User: The target is a peptidylprolyl isomerase from Mortierellaceae: MTDVTIPDDYLPIVGCKLWKKILREGSGESPIKKSNVNVHYVGTLFNNGDKFDSSRDRGSPFNFKLGIGQVIKGWDEGVKTMKVGELAELVCAPDYAYGEGGSPPKIPGNSTLKFEVELLGFQEPADNPTAKLALAKKKKDQGNAYFKAGENGPAAQAYKDGADALKDLDGATEEQLEEAGPLKVALLANLAAAYLKLNENGLAAEACLQALNSQPHHVKVTYRLAQAYLGMGEFDDAKKTAQRGLDIAPGDTTFTSLLSVISSKQAAFKKKEKAAYSKMFS

The starting design is a 68-residue minibinder: SNEPFAYMDFYYAKQSVARAERAEDGETVREIIADLRGVAARNPGTPEIQALARAVEPQLKRILARFE

Folding the sequences together gives this model.
């Protein structure tokens, strides 16, 4: 209920809820969600400066996993902006602290709290975006080696593992997302090629459709999708897909040749159907 | 006794059931249980934290059982 006046040298992080003032600069990157974070802190009531908690008084740093609600909301939102070696004050409105109920005995209801926080270090989760990108690149290289050796099963598994590593890049930077997009499409394209070698046409089509969702004009993937549909006997879908490929790359003889093959196989299938039907009535 | 009250550890214990209810797998719930036990171990002289951890752990185990 009581609004406090926040001094001008505090920067709002979340309007009316969370403010920060840097006392000493840190360097490097800030921790991402699910990082194990190590801090020293002193917590005081903002209105009167009464200390209620301190890791420094206990003589040991406080460790927590960031961004998952292990700590008050002001810490999850504030510490993610900090760099290693940074000393900052976080001012947390009650909604970003202990709310209307407070935390007896020392934190009254509706308390604005100030935390002097030092980020000592952090360790990113093992499945962080950097690690996922590295794994995906390694799996692509492994898949390529298997594919070159004619080992299409292991190749498909490696490409699939690589693509799966890129499904969830929570916490990725814009640069990492820009790198991951083309890498995922390359993995899915190669996965489709391996599945076609295995006569796993349904799985090949699925991989192609995922790749085309990101790059709808990808010529090679469009060709492989048409091949997959042809291998499933889906002649209309195969024709439509091969025609789309020719629309994307006019004059490409590979699509013209594929259209001819599709038409020929469709005609042969219809001829076999007619022959089987005639034999049944003889 | 002389041990300061760790308000952040108390907050963690209070939120652990809600976090476990949102978990997508049993491994996450096992981590929450391990972290809760760590909170209790770090606060041996804080009856409020001990009592809360004791009350909460059976609830977390029931949630874990849904995955096993």
């Amino acid at each position: 209920m009581t609004d406090v006046t926040i001094p001008d040298d505090y920067l709002p992080i979340v309007g009316c809820k969370l403010w920060k003032k840097i006392l000493r600069e840190g360097s490097g990157e800030s921790p991402i969600k699910k990082s194990n974070v190590n801090v020293h802190y002193v917590g005081t009531l903002f209105n009167n400066g009464d200390k209620f908690d301190s890791s420094r008084d206990r003589g040991s740093p406080f460790n927590f996993k960031l961004g998952i609600g292990q700590v008050i909301k002001g810490w999850d939102e504030g510490v993610k902006t900090m760099k290693v070696g940074e000393l900052a004050e976080l001012v947390c409105a009650p909604d970003y602290a202990y709310g209307e109920g407070g935390s007896p005995p020392k934190i009254p209801g509706n308390s604005t709290l100030k935390f002097e926080v030092e980020l000592l270090g952090f360790q990113e989760p093992a499945d962080n975006p950097t690690a996922k990108l590295a794994l995906a690149k390694k799996k692509k290289d492994q898949g390529n080696a298997y594919f070159k050796a004619g080992e299409n099963g292991p190749a498909a598994q490696a490409y699939k593992d690589g693509a799966d590593a890129l499904k969830d890049l929570d916490g990725a930077t814009e640069e990492q997302l820009e790198e991951a997009g083309p890498l995922k499409v390359a993995l899915l394209a190669n996965l489709a090629a391996a599945y076609l070698k295995l006569n796993e046409n349904g799985l090949a089509a699925e991989a192609c459709l995922q790749a085309l969702n990101s790059q709808p004009h990808h010529v090679k993937v469009t060709y492989r999708l048409a091949q997959a549909y042809l291998g499933m006997g889906e002649f209309d879908d195969a024709k439509k897909t091969a025609q789309r490929g020719l629309d994307i790359a006019p004059g490409d003889t590979t699509f013209t040749s594929l259209l001819s093959v599709i038409s020929s196989k469709q005609a042969a299938f219809k001829k076999k159907e007619k022959a089987a039907y005639s034999k049944m009535f003889s | 006794s002389n041990e300061p009250f760790a308000y952040m550890d108390f907050y963690y214990a209070k939120q652990s059931v809600a976090r476990a209810e949102r978990a997508e797998d049993g491994e996450t719930v096992r981590e929450i249980i391990a972290d809760l036990r760590g909170v209790a171990a770090r606060n041996p002289g804080t009856p409020e934290i001990q009592a809360l951890a004791r009350a909460v752990e059976p609830q977390l185990k029931r949630i874990l059982a849904r995955f096993e």

Where do they meet?

Expert: The binder's first helix lies against a target pocket lined by Phe62, Val71, Ile72, Trp75, Tyr98 and Phe115, with polar Asp53, Arg58 and Gln70 nearby. All structures and binding outcomes here are computed predictions, not laboratory measurements.

User: Binder Tyr11 rests against target Gln70, Val71, Ile72 and Tyr98. Is Tyr11 to Leu better, worse or a tie?

Expert: Far worse, by prediction, so the start remains the parent, the design to beat. No reliable pose emerges. Leucine may be too small to replace the ring.

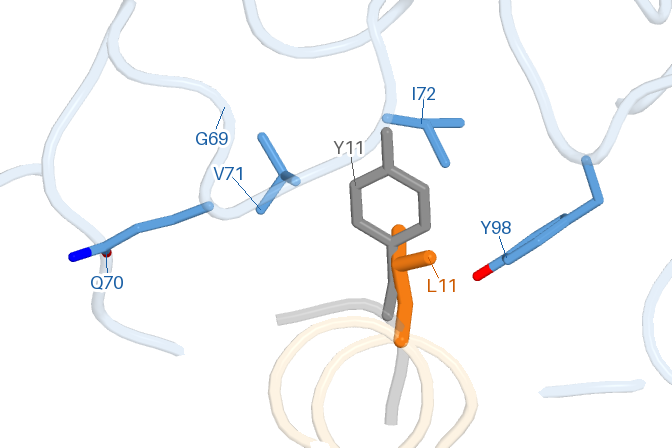
Tyr11 to Leu, with the old side chain gray, the new one orange, and target residues including Val71 and Tyr98 blue. Throughout, dashed lines are the polar contacts of just the one model drawn; the text goes by what most predictions agree on, which may be fewer bonds.

User: Binder Met8 sits among target Phe62, Val71, Ile72, Trp75 and Phe115, and binder Arg19 hydrogen-bonds to target Ile68's backbone. What happens to binding with Met8 to Tyr plus Arg19 to Phe?

Expert: It likely drops sharply, and the binder's placement is uncertain. Tyrosine may crowd the pocket, but either mutation could be responsible.

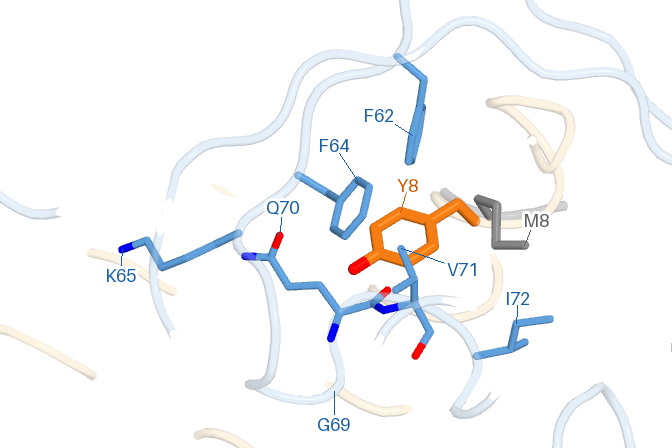
Met8 to Tyr, laid onto the parent's pose near target Phe62, Val71 and Ile72.

User: Binder Tyr7 touches target Phe52, Asp53, Ser103, Lys106 and Ile107. What would you expect from Tyr7 to Leu with Met8 to Glu in the pocket?

Expert: Probably much weaker binding, with no dependable pose. Burying a charge could be costly, as could losing the ring.

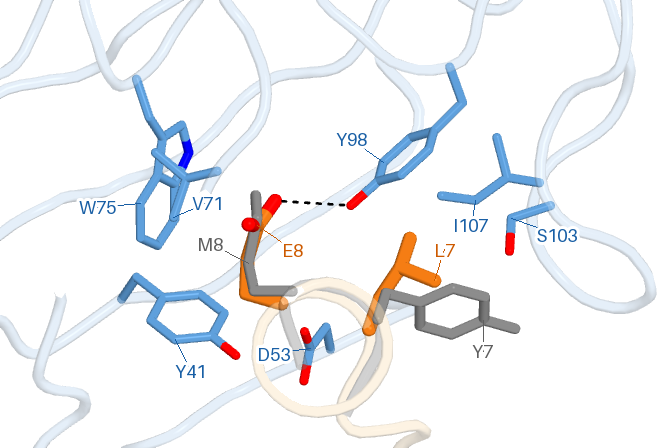
Tyr7 to Leu and Met8 to Glu, with target Asp53, Trp75 and Ile107.

User: Binder Asp9 leans on target Phe62. How would you tag Asp9 to Glu: better, worse or tie?

Expert: A predicted tie, so the parent stays. Glutamate meets the same ring, and presumably one acid suits it about as well as the other.

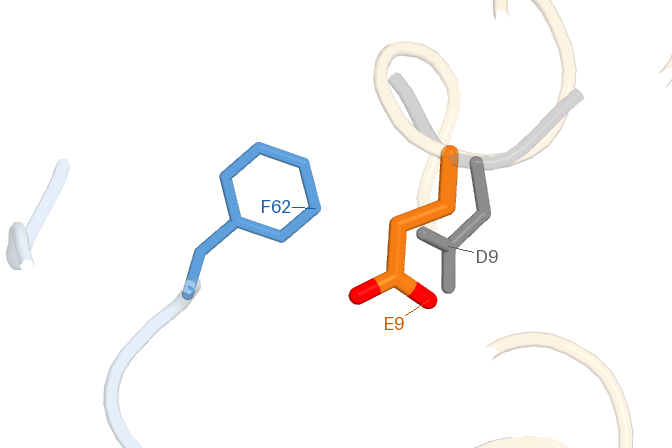
Asp9 to Glu beside target Phe62.

User: Binder Tyr7 also hydrogen-bonds to target Lys106's backbone. What happens with Tyr7 to Phe?

Expert: Binding likely goes down. The pose is unresolved, but phenylalanine lacks the hydroxyl for that bond, which may explain the loss.

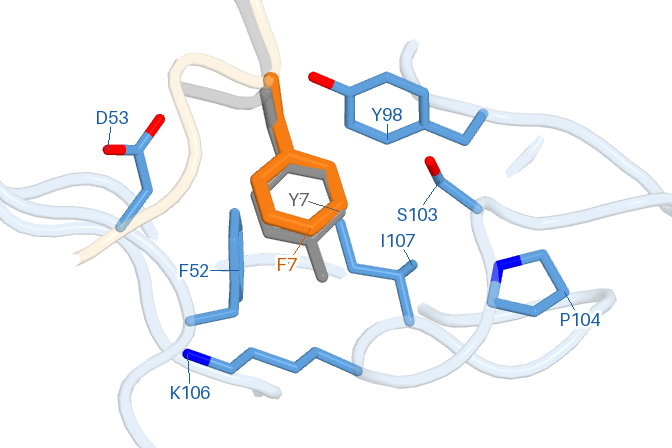
Tyr7 to Phe near target Phe52, Lys106 and Ile107.

User: Among those same neighbors, what should Tyr7 to Leu do alone?

Expert: Probably weaken binding, again without a trustworthy pose. Both replacements lack the hydroxyl, suggesting it matters. The larger drop with Met8 to Glu included implies that glutamate adds its own harm.

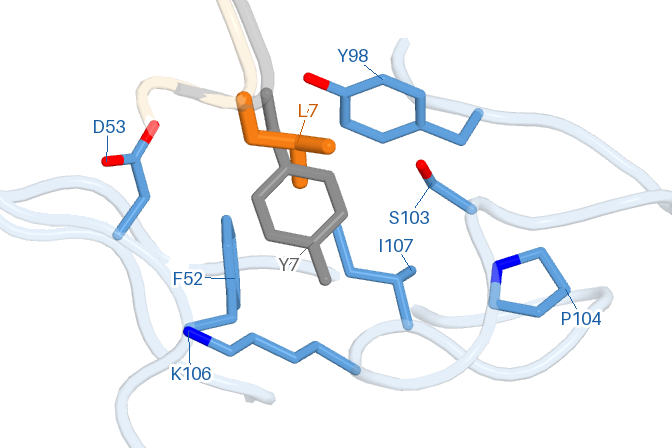
Tyr7 to Leu near target Phe52, Lys106 and Ile107.

User: Back beside target Phe62, is binder Asp9 to Ile better, worse or a tie?

Expert: Better in the prediction, and this variant becomes the parent. Isoleucine keeps the contact, and a hydrocarbon plausibly suits the ring better than an acid. New hydrogen bonds link binder Met8's backbone to target Asp53 and binder Arg42 to target Asn36. Binder Asp35 gains a salt bridge to target Lys65, while binder Pro4 leaves target Arg58.

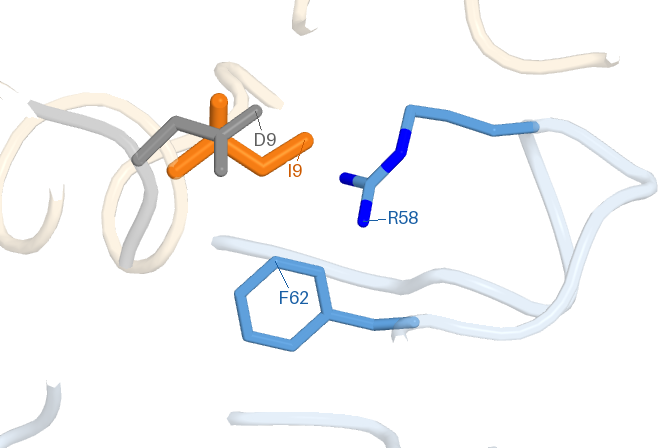
Asp9 to Ile with target Arg58 and Phe62.

User: Binder Tyr12 lies against target Gln70, and binder Arg19 now grazes target Ile68 and Gln70. What happens with Tyr12 to Ser plus Arg19 to Ile?

Expert: Binding likely falls. Serine hydrogen-bonds to target Gly69's backbone, and isoleucine finds no lasting partner. The binder shifts, drawing its Tyr7 off target Phe52 and Asp53, which may outweigh the contacts gained.

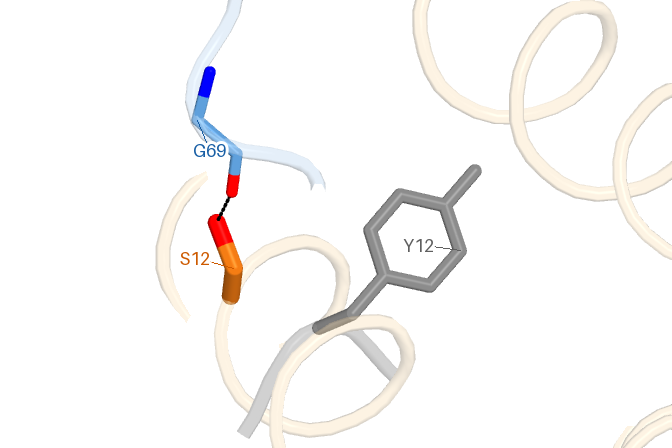
Tyr12 to Ser near target Gly69, with the parent laid onto the new pose.

User: Binder Met8 fills the pocket and binder Ile9 touches target Phe62. What do you expect from Met8 to Trp with Ile9 to Tyr?

Expert: Probably far weaker binding. No convincing pose appears, perhaps because two large rings overfill the space.

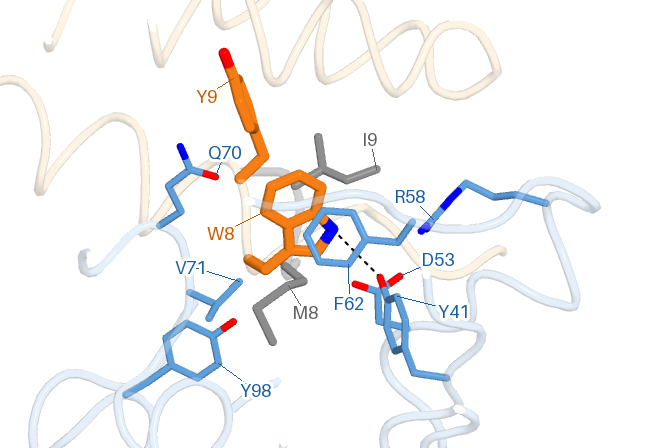
Met8 to Trp and Ile9 to Tyr, with target Tyr41, Phe62 and Val71.

User: Binder Phe5 shares a backbone hydrogen bond with target Phe52, and binder Ala6 touches target Arg58. Tag Phe5 to Leu plus Ala6 to Asn: better, worse or tie?

Expert: Better, as modelled, making this the parent. Leucine nestles against target Lys51, Phe52, Asp53 and Asp57, its backbone bonding to target Arg58. The asparagine's backbone bonds to target Asp53, and binder Arg19 regains its bond to target Ile68. The loop seems better seated, though neither mutation can be credited alone.

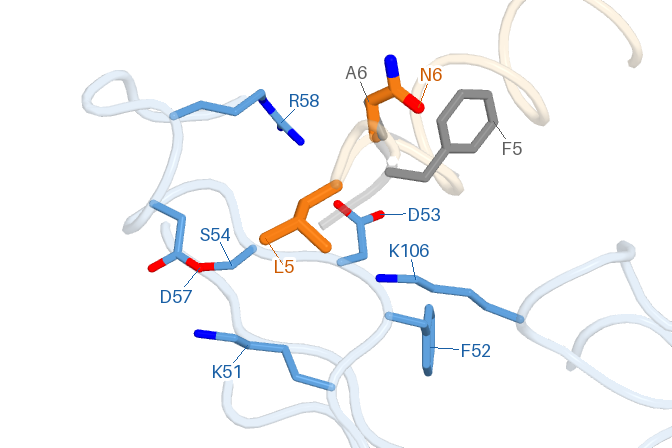
Phe5 to Leu and Ala6 to Asn, with target Phe52, Asp53 and Arg58.

User: Binder Thr46 brushes target Arg58, Ser60 and Pro61, while binder Ala51 has no regular target contact. What happens with Thr46 to Gln plus Ala51 to Glu?

Expert: Binding likely declines. Glutamine hydrogen-bonds to target Arg58 and Pro61's backbone, but bonds from binder Arg42 to target Asn36 and binder Gly45 to target Ser60 disappear, possibly a poor trade.

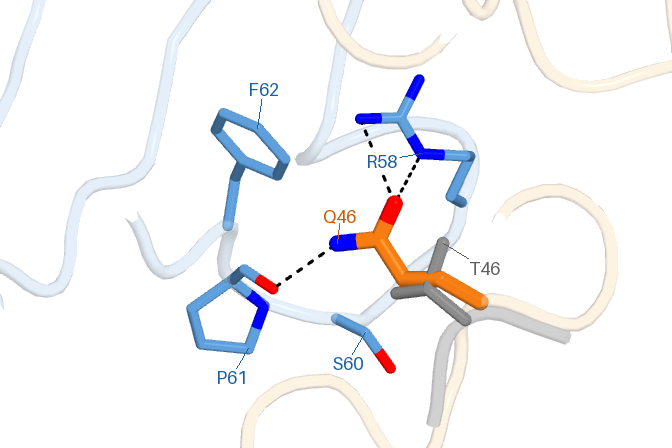
Thr46 to Gln near target Arg58, Ser60 and Pro61.

User: Binder Met8 now also reaches target Tyr41, and binder Val39 skims target Asn63 and Gln70. What would Met8 to Ala with Val39 to Met do?

Expert: Probably weaken binding greatly. Alanine still touches target Tyr41 and Phe62 but misses Val71, Ile72, Trp75 and Phe115. The new methionine meets target Phe62, apparently without making up for the emptied pocket.

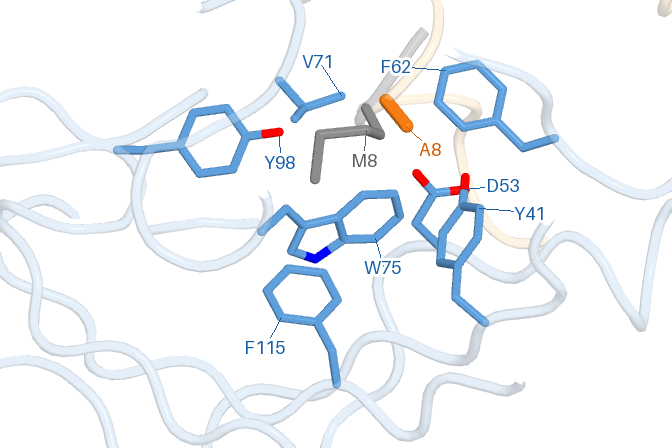
Met8 to Ala among target Tyr41, Phe62, Trp75 and Phe115.

User: Binder Leu5 covers target Lys51 through Asp53 and Asp57, and binder Arg42 hydrogen-bonds to target Asn36 and Asn63. Is Leu5 to Tyr with Arg42 to His better, worse or a tie?

Expert: Predicted to be worse. Tyrosine only grazes the target, and histidine touches target Asn63 without either hydrogen bond. Binder Tyr11 also loses target Gln70, which may contribute.

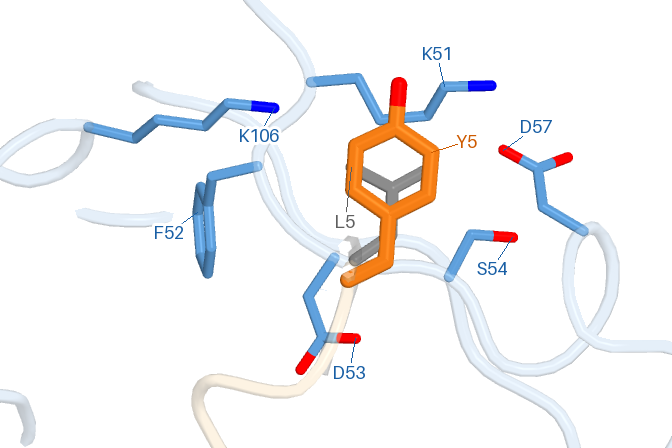
Leu5 to Tyr near target Lys51, Phe52 and Asp53.

User: From those same contacts, what happens with Leu5 to Glu plus Arg42 to Thr?

Expert: Binding likely goes up, and this variant becomes the parent. Glutamate lightly touches target Phe52, Asp53, Arg58 and Lys106, and threonine rests on target Asn63. These contacts resemble the previous variant's, so they don't explain the gain. New ones elsewhere may help: binder Tyr12, Arg19 and Asp35 reach target Phe62, Gly69 and Gln70, respectively.

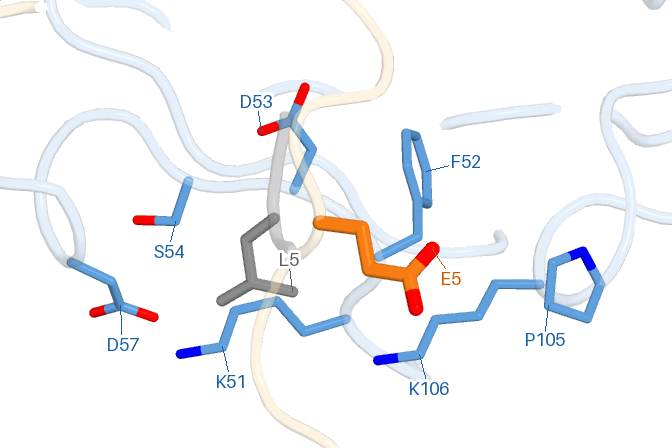
Leu5 to Glu near target Phe52, Asp53 and Lys106.

User: Binder Tyr11 touches target Gln70 through Ile72 and Tyr98, and binder Arg19 meets target Ile68 and Gly69. What do you expect from Tyr11 to Phe with Arg19 to Val?

Expert: Probably weaker binding. Phenylalanine keeps all of tyrosine's partners, while valine touches only target Ile68 and loses the hydrogen bond. That points toward the missing arginine, though the hydroxyl could matter too.

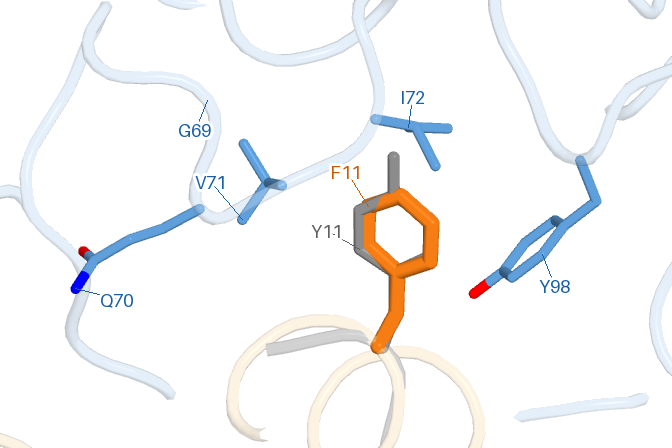
Tyr11 to Phe with target Gln70, Val71, Ile72 and Tyr98.

User: Binder Ile9 contacts target Arg58 and Phe62, and binder Asn43 hydrogen-bonds to target Asn63's backbone. Better, worse or tie for Ile9 to Leu plus Asn43 to Ser?

Expert: Worse, as computed. Leucine scarcely reaches target Phe62, and serine settles on that ring without the bond to target Asn63. Either loss might account for it.

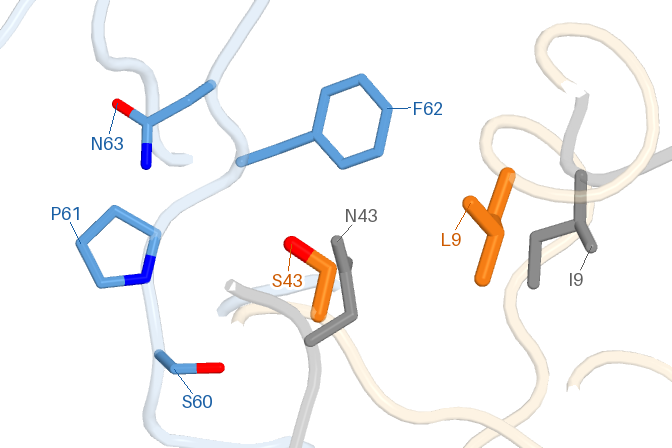
Asn43 to Ser and Ile9 to Leu near target Phe62 and Asn63, with the parent laid onto the new pose.

User: At that same contact with target Asn63, what happens with binder Asn43 to His alone?

Expert: Binding likely falls steeply. Histidine instead bonds to target Pro61's backbone and leans on target Phe62, while binder Arg19, Thr42 and Gly45 each lose a contact. Asparagine's bond may hold this loop in place.

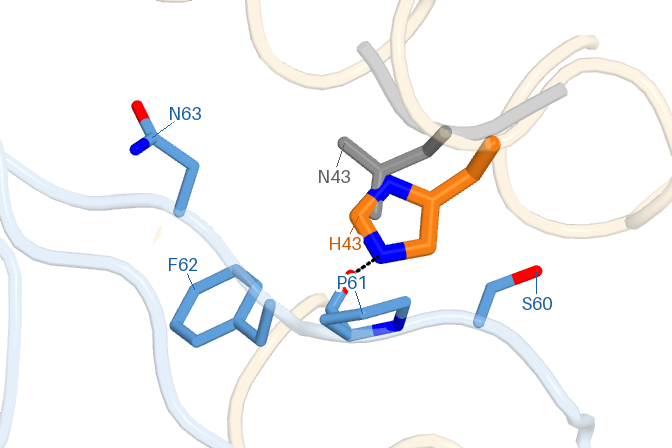
Asn43 to His near target Pro61, Phe62 and Asn63, with the parent laid onto the new pose.

User: Which design is best overall?

Expert: The one carrying Phe5 to Glu, Ala6 to Asn, Asp9 to Ile and Arg42 to Thr. It is predicted to bind far better than the start, with a confidently modelled interface: SNEPENYMIFYYAKQSVARAERAEDGETVREIIADLRGVAATNPGTPEIQALARAVEPQLKRILARFE

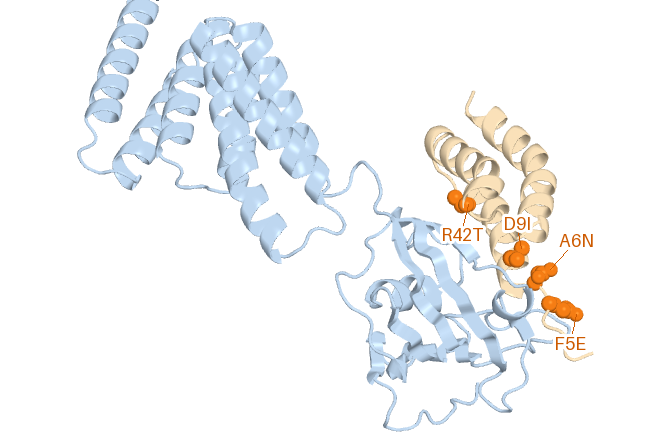
The final complex, target pale blue and binder pale orange, with side chains that differ from the start as orange spheres.

User: What does this target want from a binder?

Expert: The predictions favor a helix that places flexible, nonpolar Met8 in the target's pocket, flanked by binder Tyr7, whose hydroxyl reaches the target backbone, and binder Tyr11, whose ring covers target Val71 and Ile72. They prefer isoleucine to an acid at binder position 9, against target Phe62, and asparagine at binder position 43, bonding to target Asn63.

With less certainty, since the mutations come in pairs, they favor keeping binder Tyr12 and Arg19 and combining Glu5, Asn6 and Thr42. They disfavor replacing binder Tyr7, putting leucine at position 11 or histidine at 43, and every variant with an aromatic, acidic or tiny residue at position 8, though each of those carries a second mutation.